Greasy Patches and Acidic Neighbours: A Minibinder Against a DUF551 Domain

The target is a DUF551 domain-containing protein from Oscillospiraceae, and its binding site poses a mixed chemical problem. Acidic side chains that invite positive charge sit close to oily and aromatic ones that prefer to be buried away from water. A binder has to serve both kinds of neighbour across one small surface. The starting binder is a 78-residue helical minibinder that meets the target mainly through its second and third helices.

Target sequence: MDWIKCTDRMPPDMEPVMVTVRVNDGGKQTWVDARYNPEYKEWEQLADAVGDYWEGLGKDYEVTHWMPYPEPAED

Starting binder sequence: SLPDVSNMSIKELIQYIYAIIESGASLEDAQELFRQVRDWIRTQASEDNLEEAIELAWALRALREYIREVREREARAQ

The two are predicted to dock like this:
């Protein structure tokens, strides 16, 4: 369990979180490089692979769920 | 040069990420690996492999920190 619906609550800060994203074509993706800006109420993703520049998601993606990064599981 | 990440298991990718950080990979190689692994996660993570995908995401976060450190180091060089 552990996914939080965006309709229930949004992340309280800008720490990166995992997200479920609805794609324009109806598919779903899991992203690990998203953050929510609660001041502007906007989701952001890392632009390109540089690791220090954030940009908006645009129209093709809608974040539906999020969860904080858990500690890595071990088997 | 970088291996084809599409042929690697999640555990192999994790090991490779930490290995290239430890070896001091170039900024170009680290950034390309970051992009490839990020794109892989976006397309391949699912309920079936979520715990492993989370481990990979932690490794990718470590790679992002490495990239930032290299860029800062290069910016300070004169």
């Amino acid at each position: 369990m552990d996914w939080i619906k965006c309709t229930d609550r949004m992340p309280p800060d800008m720490e990166p979180v995992m997200v479920t994203v609805r794609v324009n074509d109806g598919g779903k993706q899991t992203w690990v490089d998203a953050r929510y800006n609660p001041e502007y109420k906007e989701w952001e993703q890392l632009a390109d692979a540089v690791g220090d520049y954030w940009e908006g998601l645009g129209k093709d993606y809608e974040v539906t769920h999020w969860m904080p990064y858990p500690e890595p599981a071990e088997d | 040069s970088l291996p084809d990440v599409s042929n690697m298991s999640i555990k192999e990718l994790i090991q490779y990420i930490y290995a290239i950080i430890e070896s001091g990979a170039s900024l170009e190689d680290a950034q390309e690996l970051f992009r490839q692994v990020r794109d892989w996660i976006r397309t391949q993570a699912s309920e079936d492999n979520l715990e492993e995908a989370i481990e990979l995401a932690w490794a990718l976060r470590a790679l992002r920190e490495y990239i930032r450190e290299v860029r800062e180091r290069e910016a300070r060089a004169q």

On the target, the acids include E15, D33, D48, D52 and E71, while M1, M18, V32, L46, M67 and Y69 supply much of the greasy and aromatic surface. Each design below edits the incumbent, meaning the best binder so far, and replaces it only if it is predicted to bind better. Every gain, loss and null effect described here is a computed estimate, as are the structures; nothing was measured.

1. Q: Does F to Q at position 34, with A to G at 45 and E to L at 52, leave binding intact? In the starting binder, F34 (helix 2) packs against target L46 and A49, A45 (loop) touches T30, and E52 (helix 3) has no steady contact.
A: Yes, and it is predicted to improve it. Q34 keeps L46 and adds an H-bond to the backbone of G51. G45 only grazes T30, and L52 still touches nothing. The binder also shifts on the target, so the gain can't be assigned to one edit; a polar side chain that can H-bond at 34 may contribute. This design becomes the incumbent.

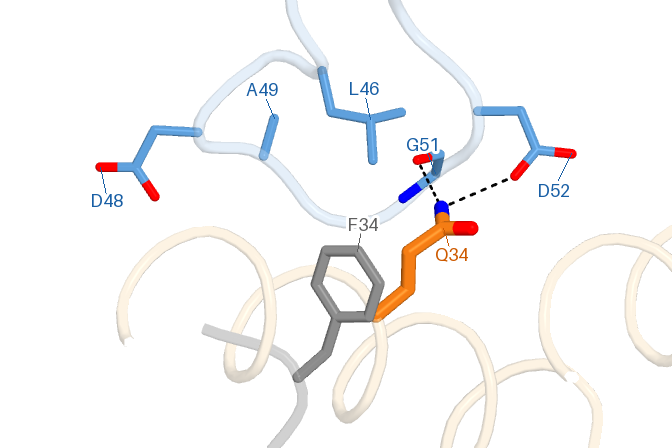
Close-up of F34Q, old side chain gray, new one orange and target residues blue, with L46, D48, A49, G51 and D52 drawn. The close-ups each come from a single predicted structure, whose polar contacts are dashed; the text counts only contacts that most of the models share.

2. Q: Would R to H at position 38 help or hurt the interaction with the target? R38 (helix 2) H-bonds to target Q45 and to the backbone of L46, packs on L46 and D48, and forms a salt bridge with target E55.
A: Hurt, according to the prediction. H38 still reaches the L46 backbone and gains an H-bond to D33, but the salt bridge with E55 is gone. Histidine is shorter than arginine and carries less positive charge, which probably suits this acidic edge less well. The incumbent stays.

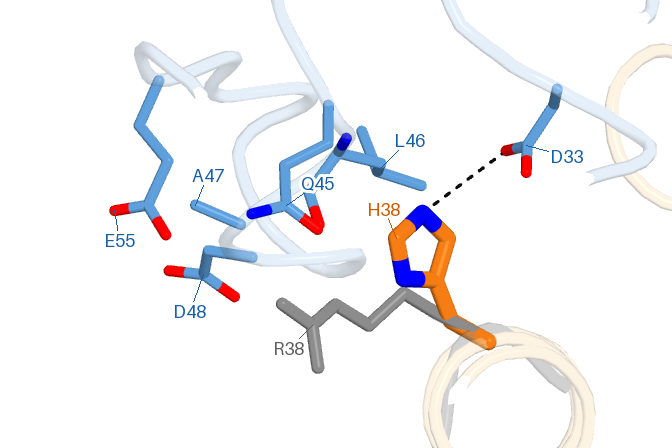
Close-up of R38H, with target residues D33, Q45, L46, A47, D48 and E55.

3. Q: Predict the outcome of L to P at position 56 on complex formation with the target. L56 (helix 3) packs on target V32.
A: Complex formation is predicted to be disfavoured. P56 loses V32, the binder shifts, and Q34 and R35 on helix 2 give up contacts too, although R38 picks up a salt bridge with D48. Proline fits poorly inside a helix, so the damage likely goes beyond one lost greasy contact. The incumbent stays.

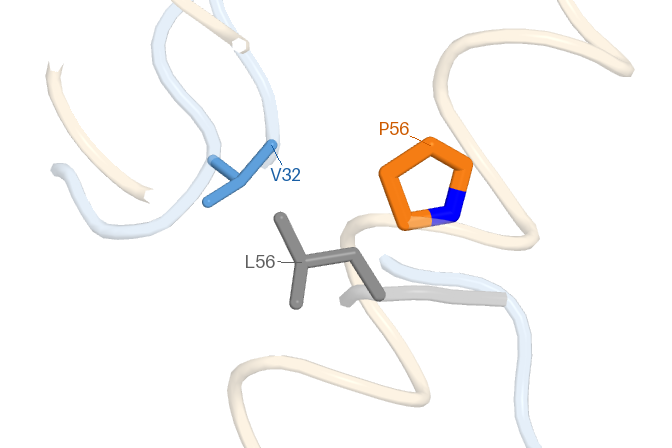
Close-up of L56P, with target residue V32.

4. Q: Is Q to M at position 34, together with R to K at 61, an upgrade over the incumbent for binding? Q34 packs on target L46 and H-bonds to the backbone of G51; R61 (helix 3) packs on Y69 and pairs with E71.
A: No, it's a predicted downgrade. M34 keeps L46 but cannot make the G51 H-bond, and K61 keeps Y69 without the E71 salt bridge. R42 also loses its salt bridge with D33. Lost polar contacts are a plausible cause, but the pair alone can't say which edit matters. The incumbent stays.

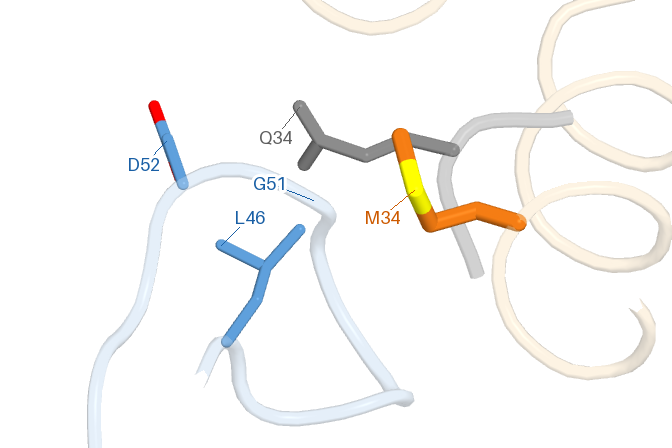
Close-up of Q34M, with target residues L46, G51 and D52.

5. Q: Does R to K at position 61, now on its own, leave binding intact? R61 packs on target Y69 and forms a salt bridge with E71.
A: Yes, it is predicted to be essentially untouched. K61 still packs on Y69, and W58 now does so as well, while the E71 salt bridge and an R64 H-bond to Y69 disappear. Since this edit alone costs little, the loss in design 4 points towards M34, or towards the two edits acting together. A tie changes nothing, so the incumbent stays.

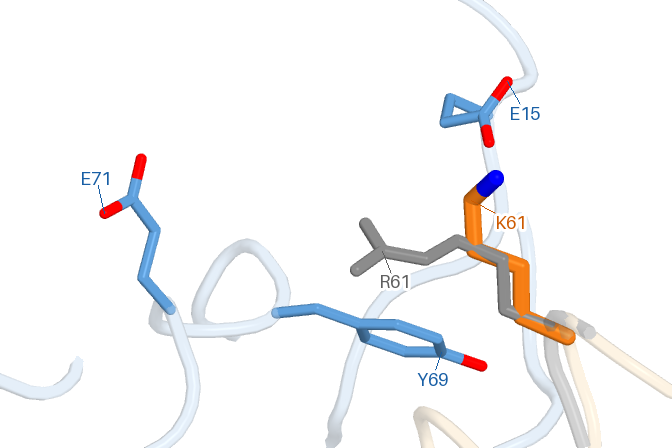
Close-up of R61K, with target residues E15, Y69 and E71.

6. Q: Would R to A at position 42, plus R to W at 61, help or hurt the interaction with the target? R42 (helix 2) packs on target W31, pairs with D33 and H-bonds to Q45; R61 packs on Y69 and pairs with E71.
A: Hurt, and badly, by prediction. The model no longer places the binder with any confidence, so there are no new contacts to read. Two positive charges facing acids are removed at once, which may explain much of the loss, though the edits are not separated. The incumbent stays.

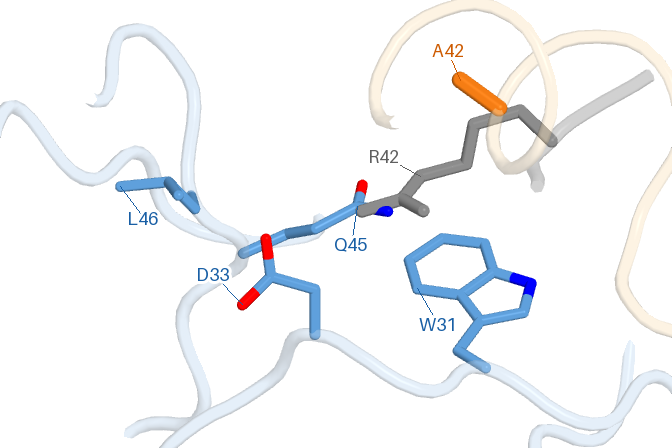
Close-up of R42A, with target residues W31, D33, Q45 and L46.

7. Q: Predict the outcome of E to N at position 32, R to L at 38 and A to G at 53 on complex formation with the target. E32 (helix 2) brushes target V50, A53 (helix 3) brushes M18 and V32, and R38 holds Q45, L46, D48 and E55 as in design 2.
A: Complex formation is predicted to be strongly disfavoured, with no trustworthy placement of the binder. Leucine can neither pair with an acid nor H-bond through its side chain, so L38 is a reasonable suspect, but three edits arrive together. The incumbent stays.

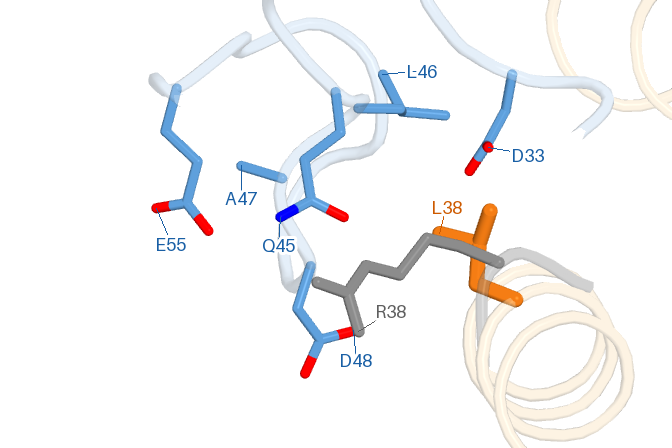
Close-up of R38L, with target residues D33, Q45, L46, A47, D48 and E55.

8. Q: Is R to K at position 64 an upgrade over the incumbent for binding? R64 (helix 3) packs on target P16 and H-bonds to Y69.
A: No, it's a large predicted downgrade, and the modelled complex becomes unreliable. Lysine keeps the positive charge, so charge alone cannot account for the result. With no dependable contacts for K64, the size of the drop remains unexplained. The incumbent stays.

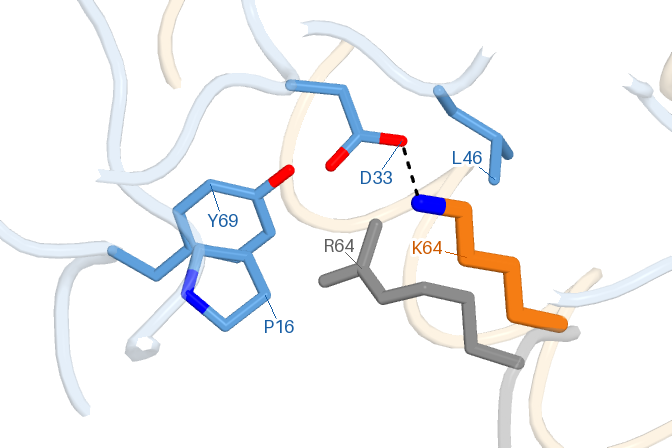
Close-up of R64K, with target residues P16, D33, L46 and Y69.

9. Q: Does A to V at position 57 leave binding intact? A57 (helix 3) packs on target M18, V32 and Y69.
A: No, it is predicted to impair binding severely, again without a reliable placement. Valine is just as greasy as alanine but bulkier, so a likely reason is that this spot, already touching three target side chains, has no room to spare. The incumbent stays.

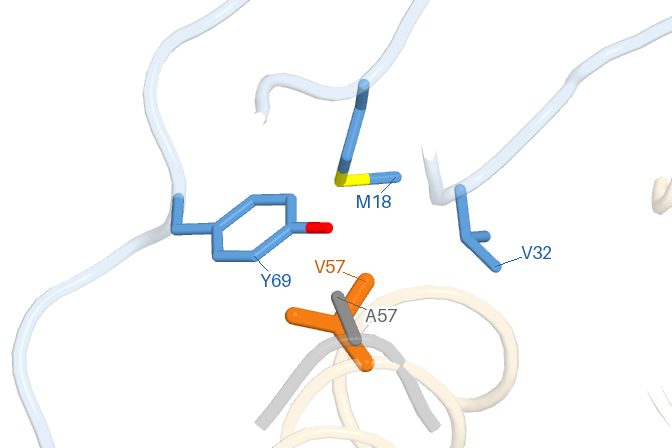
Close-up of A57V, with target residues M18, V32 and Y69.

10. Q: Would R to M at position 64 help or hurt the interaction with the target? As in design 8, R64 packs on target P16 and H-bonds to Y69.
A: Hurt, the prediction says, though less drastically than lysine did. M64 merely grazes D52, and contacts made by R35 and L56 vanish, while L50 gains M67 and W58 gains Y69. Methionine has no charge and cannot replace the Y69 H-bond, which probably contributes. The incumbent stays.

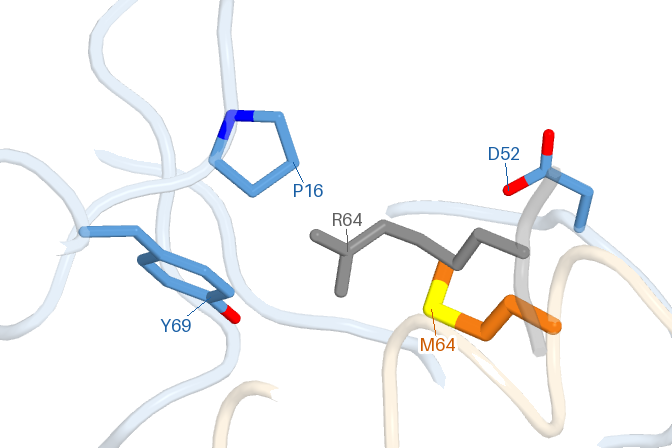
Close-up of R64M, with target residues P16, D52 and Y69.

11. Q: Predict the outcome of E to M at position 47 on complex formation with the target. E47 sits in the loop between helices 2 and 3 and has no steady target contact.
A: Complex formation is predicted to be favoured. M47 packs on target T30, at the price of W58's contact with P70. A long, uncharged side chain seems to make use of a spot where glutamate did nothing. This design becomes the incumbent.

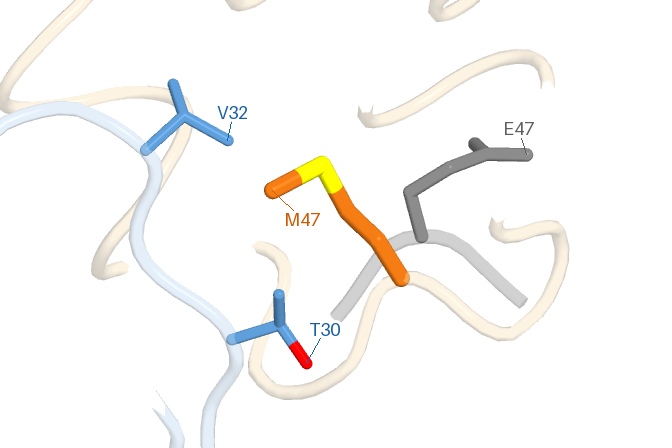
Close-up of E47M, with target residues T30 and V32.

12. Q: Is S to G at position 46, with I to V at 54, an upgrade over the incumbent for binding? S46 (loop) just brushes target K28 and T30; I54 (helix 3) packs on M18 and P70.
A: Yes, it's a predicted upgrade. V54 keeps M18 and P70 and adds M1, while G46 touches nothing steadily. Elsewhere, W58 regains Y69 and R64 pairs with E15, though G45 loses a backbone H-bond with T30. The slimmer greasy side chain appears to suit this pocket, but the two edits share the credit. This design becomes the incumbent.

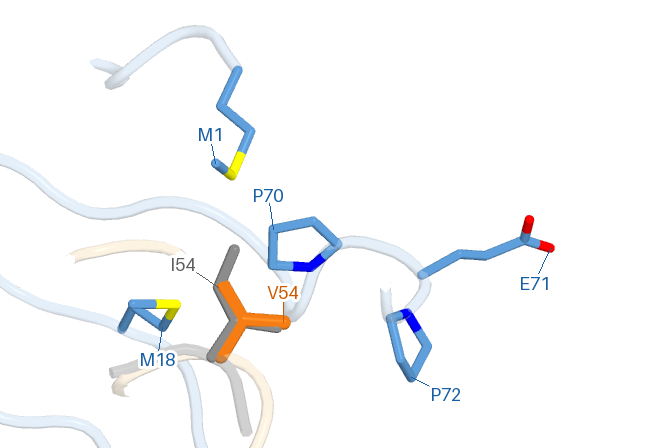
Close-up of I54V, with target residues M1, M18, P70, E71 and P72.

13. Q: Does I to L at position 10, with I to V at 20, leave binding intact? Both residues lie in helix 1, and neither touches the target.
A: Yes, by prediction it is essentially untouched. L10 and V20 make no target contact either, and swapping one greasy residue for another away from the interface would be expected to matter little. The incumbent stays.

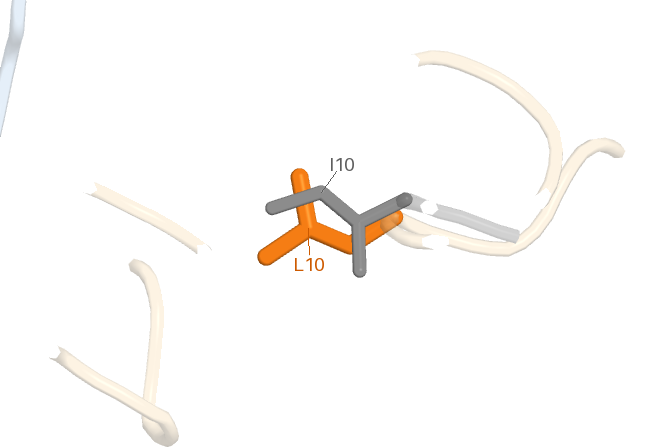
Close-up of I10L, with no target residue near enough to be drawn.

14. Q: Would M to F at position 47, plus R to I at 61, help or hurt the interaction with the target? M47 packs on target T30; R61 now pairs with E15 and packs on Y69.
A: Hurt, and heavily, in the prediction. F47 still meets T30 and I61 still meets Y69, but the salt bridge with E15 is lost, as are contacts from Q31, Q34 and R35. An uncharged residue beside an acid is a plausible part of the problem; the edits are not separated. The incumbent stays.

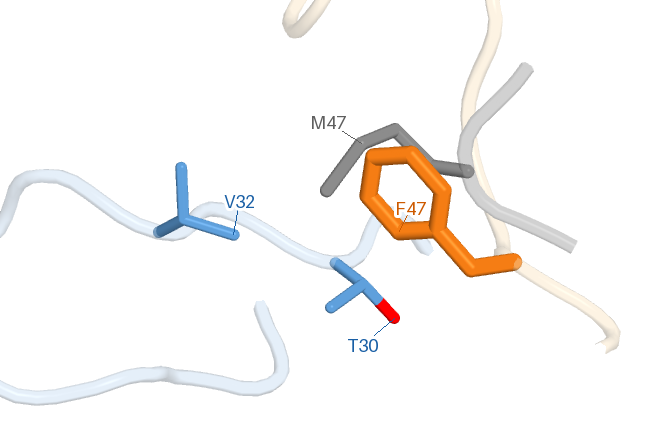
Close-up of M47F, with target residues T30 and V32.

15. Q: Predict the outcome of L to R at position 50 on complex formation with the target. L50 (helix 3) packs on target M1 and M67.
A: Complex formation is predicted to be disfavoured. R50 stays against M67 and H-bonds to the backbone of M1, yet Q31 loses D52 and R64 loses E15. Putting a charge among methionines likely costs more than the new H-bond returns. The incumbent stays.

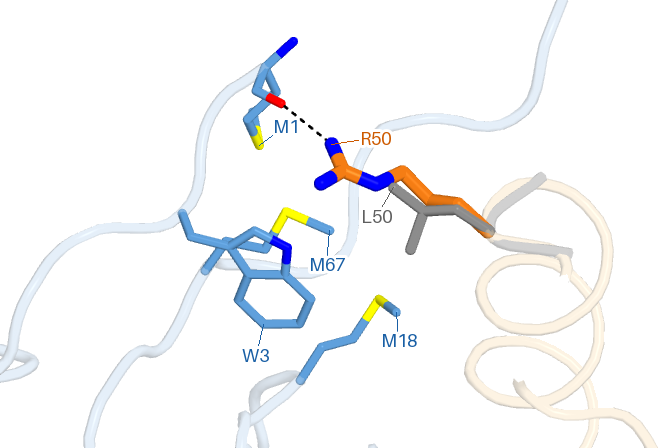
Close-up of L50R, with target residues M1, W3, M18 and M67.

16. Q: Is L to R at position 50, joined by K to R at 11 and E to D at 22, an upgrade over the incumbent for binding? L50 packs on target M1 and M67; K11 and E22, both in helix 1, touch nothing on the target.
A: No, it's a predicted downgrade. R50 keeps only M67, and the same Q31 and R64 contacts go missing. The helix 1 edits preserve charge and stay clear of the target, so R50 is again the likelier burden. The incumbent stays.

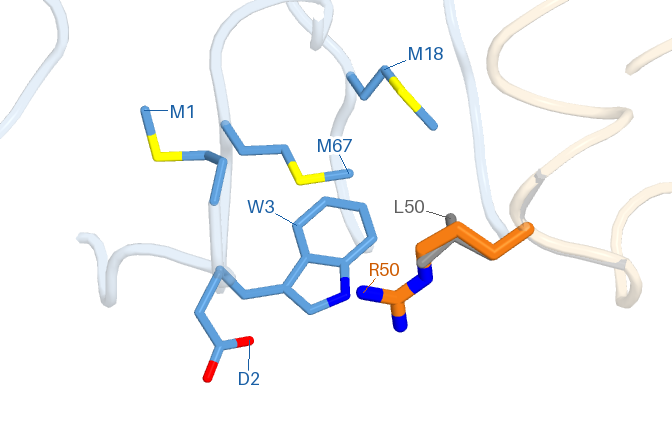
Close-up of L50R in this combination, with target residues M1, D2, W3, M18 and M67.

17. Q: Does L to R at position 50, with E to Q at 55 and R to A at 73, leave binding intact? L50 packs on target M1 and M67; the binder's E55 and R73, both in helix 3, have no steady target contact.
A: No, it is predicted to impair binding severely. R50 now packs on W3 and leaves both methionines, consistent with a charge being unwelcome there. Why this combination fares worse than R50 alone is not clear from the contacts, since Q55 and A73 also touch nothing. The incumbent stays.

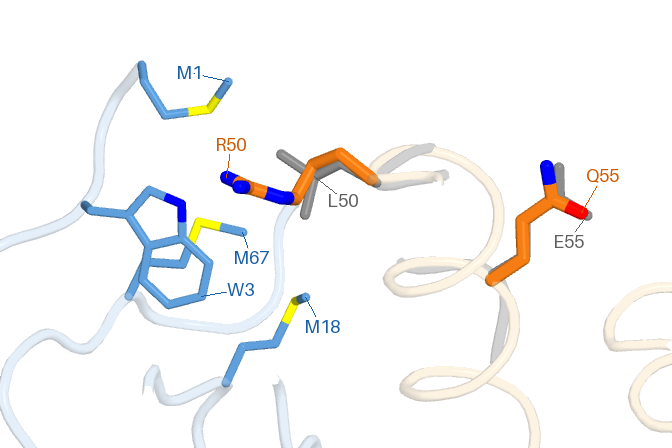
Close-up of L50R and E55Q, with target residues M1, W3, M18 and M67.

The overall best is therefore design 12, predicted to bind far better than the starting binder.

Final binder sequence: SLPDVSNMSIKELIQYIYAIIESGASLEDAQELQRQVRDWIRTQGGMDNLELAVELAWALRALREYIREVREREARAQ

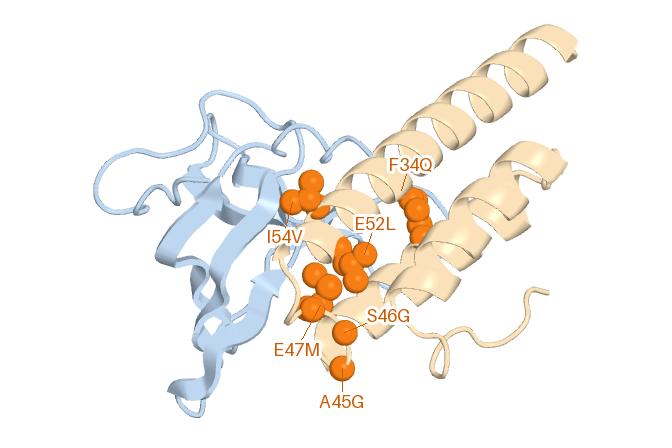
The whole final complex, target pale blue and binder pale orange, with side chains that differ from the start as orange spheres.

What does this target want from a binder? On helix 2, the predictions favor arginine at 38 and 42, facing target D48 and D33. Histidine at 38 is predicted to be worse, and the designs with leucine at 38 or alanine at 42 fail badly, though in company. Glutamine at 34 looks preferable to methionine, with some doubt because that edit came paired.

On helix 3, the predictions favor grease where the target is greasy: leucine at 50 against M1 and M67, leucine at 56 against V32, and valine at 54 against M1, M18 and P70. Arginine at 50 loses in every design that carries it. Position 57 wants to stay small, as alanine. Position 64 wants arginine specifically, since neither lysine nor methionine substitutes. Position 61 tolerates lysine; tryptophan and isoleucine appear there only in poor combinations.

In the loop, methionine at 47 is favored over glutamate, while the separate value of glycine at 45 and 46 is unresolved. Above all, avoid charge among the methionines, extra bulk at 57, proline within helix 3, and the loss of arginines that face the target's acids.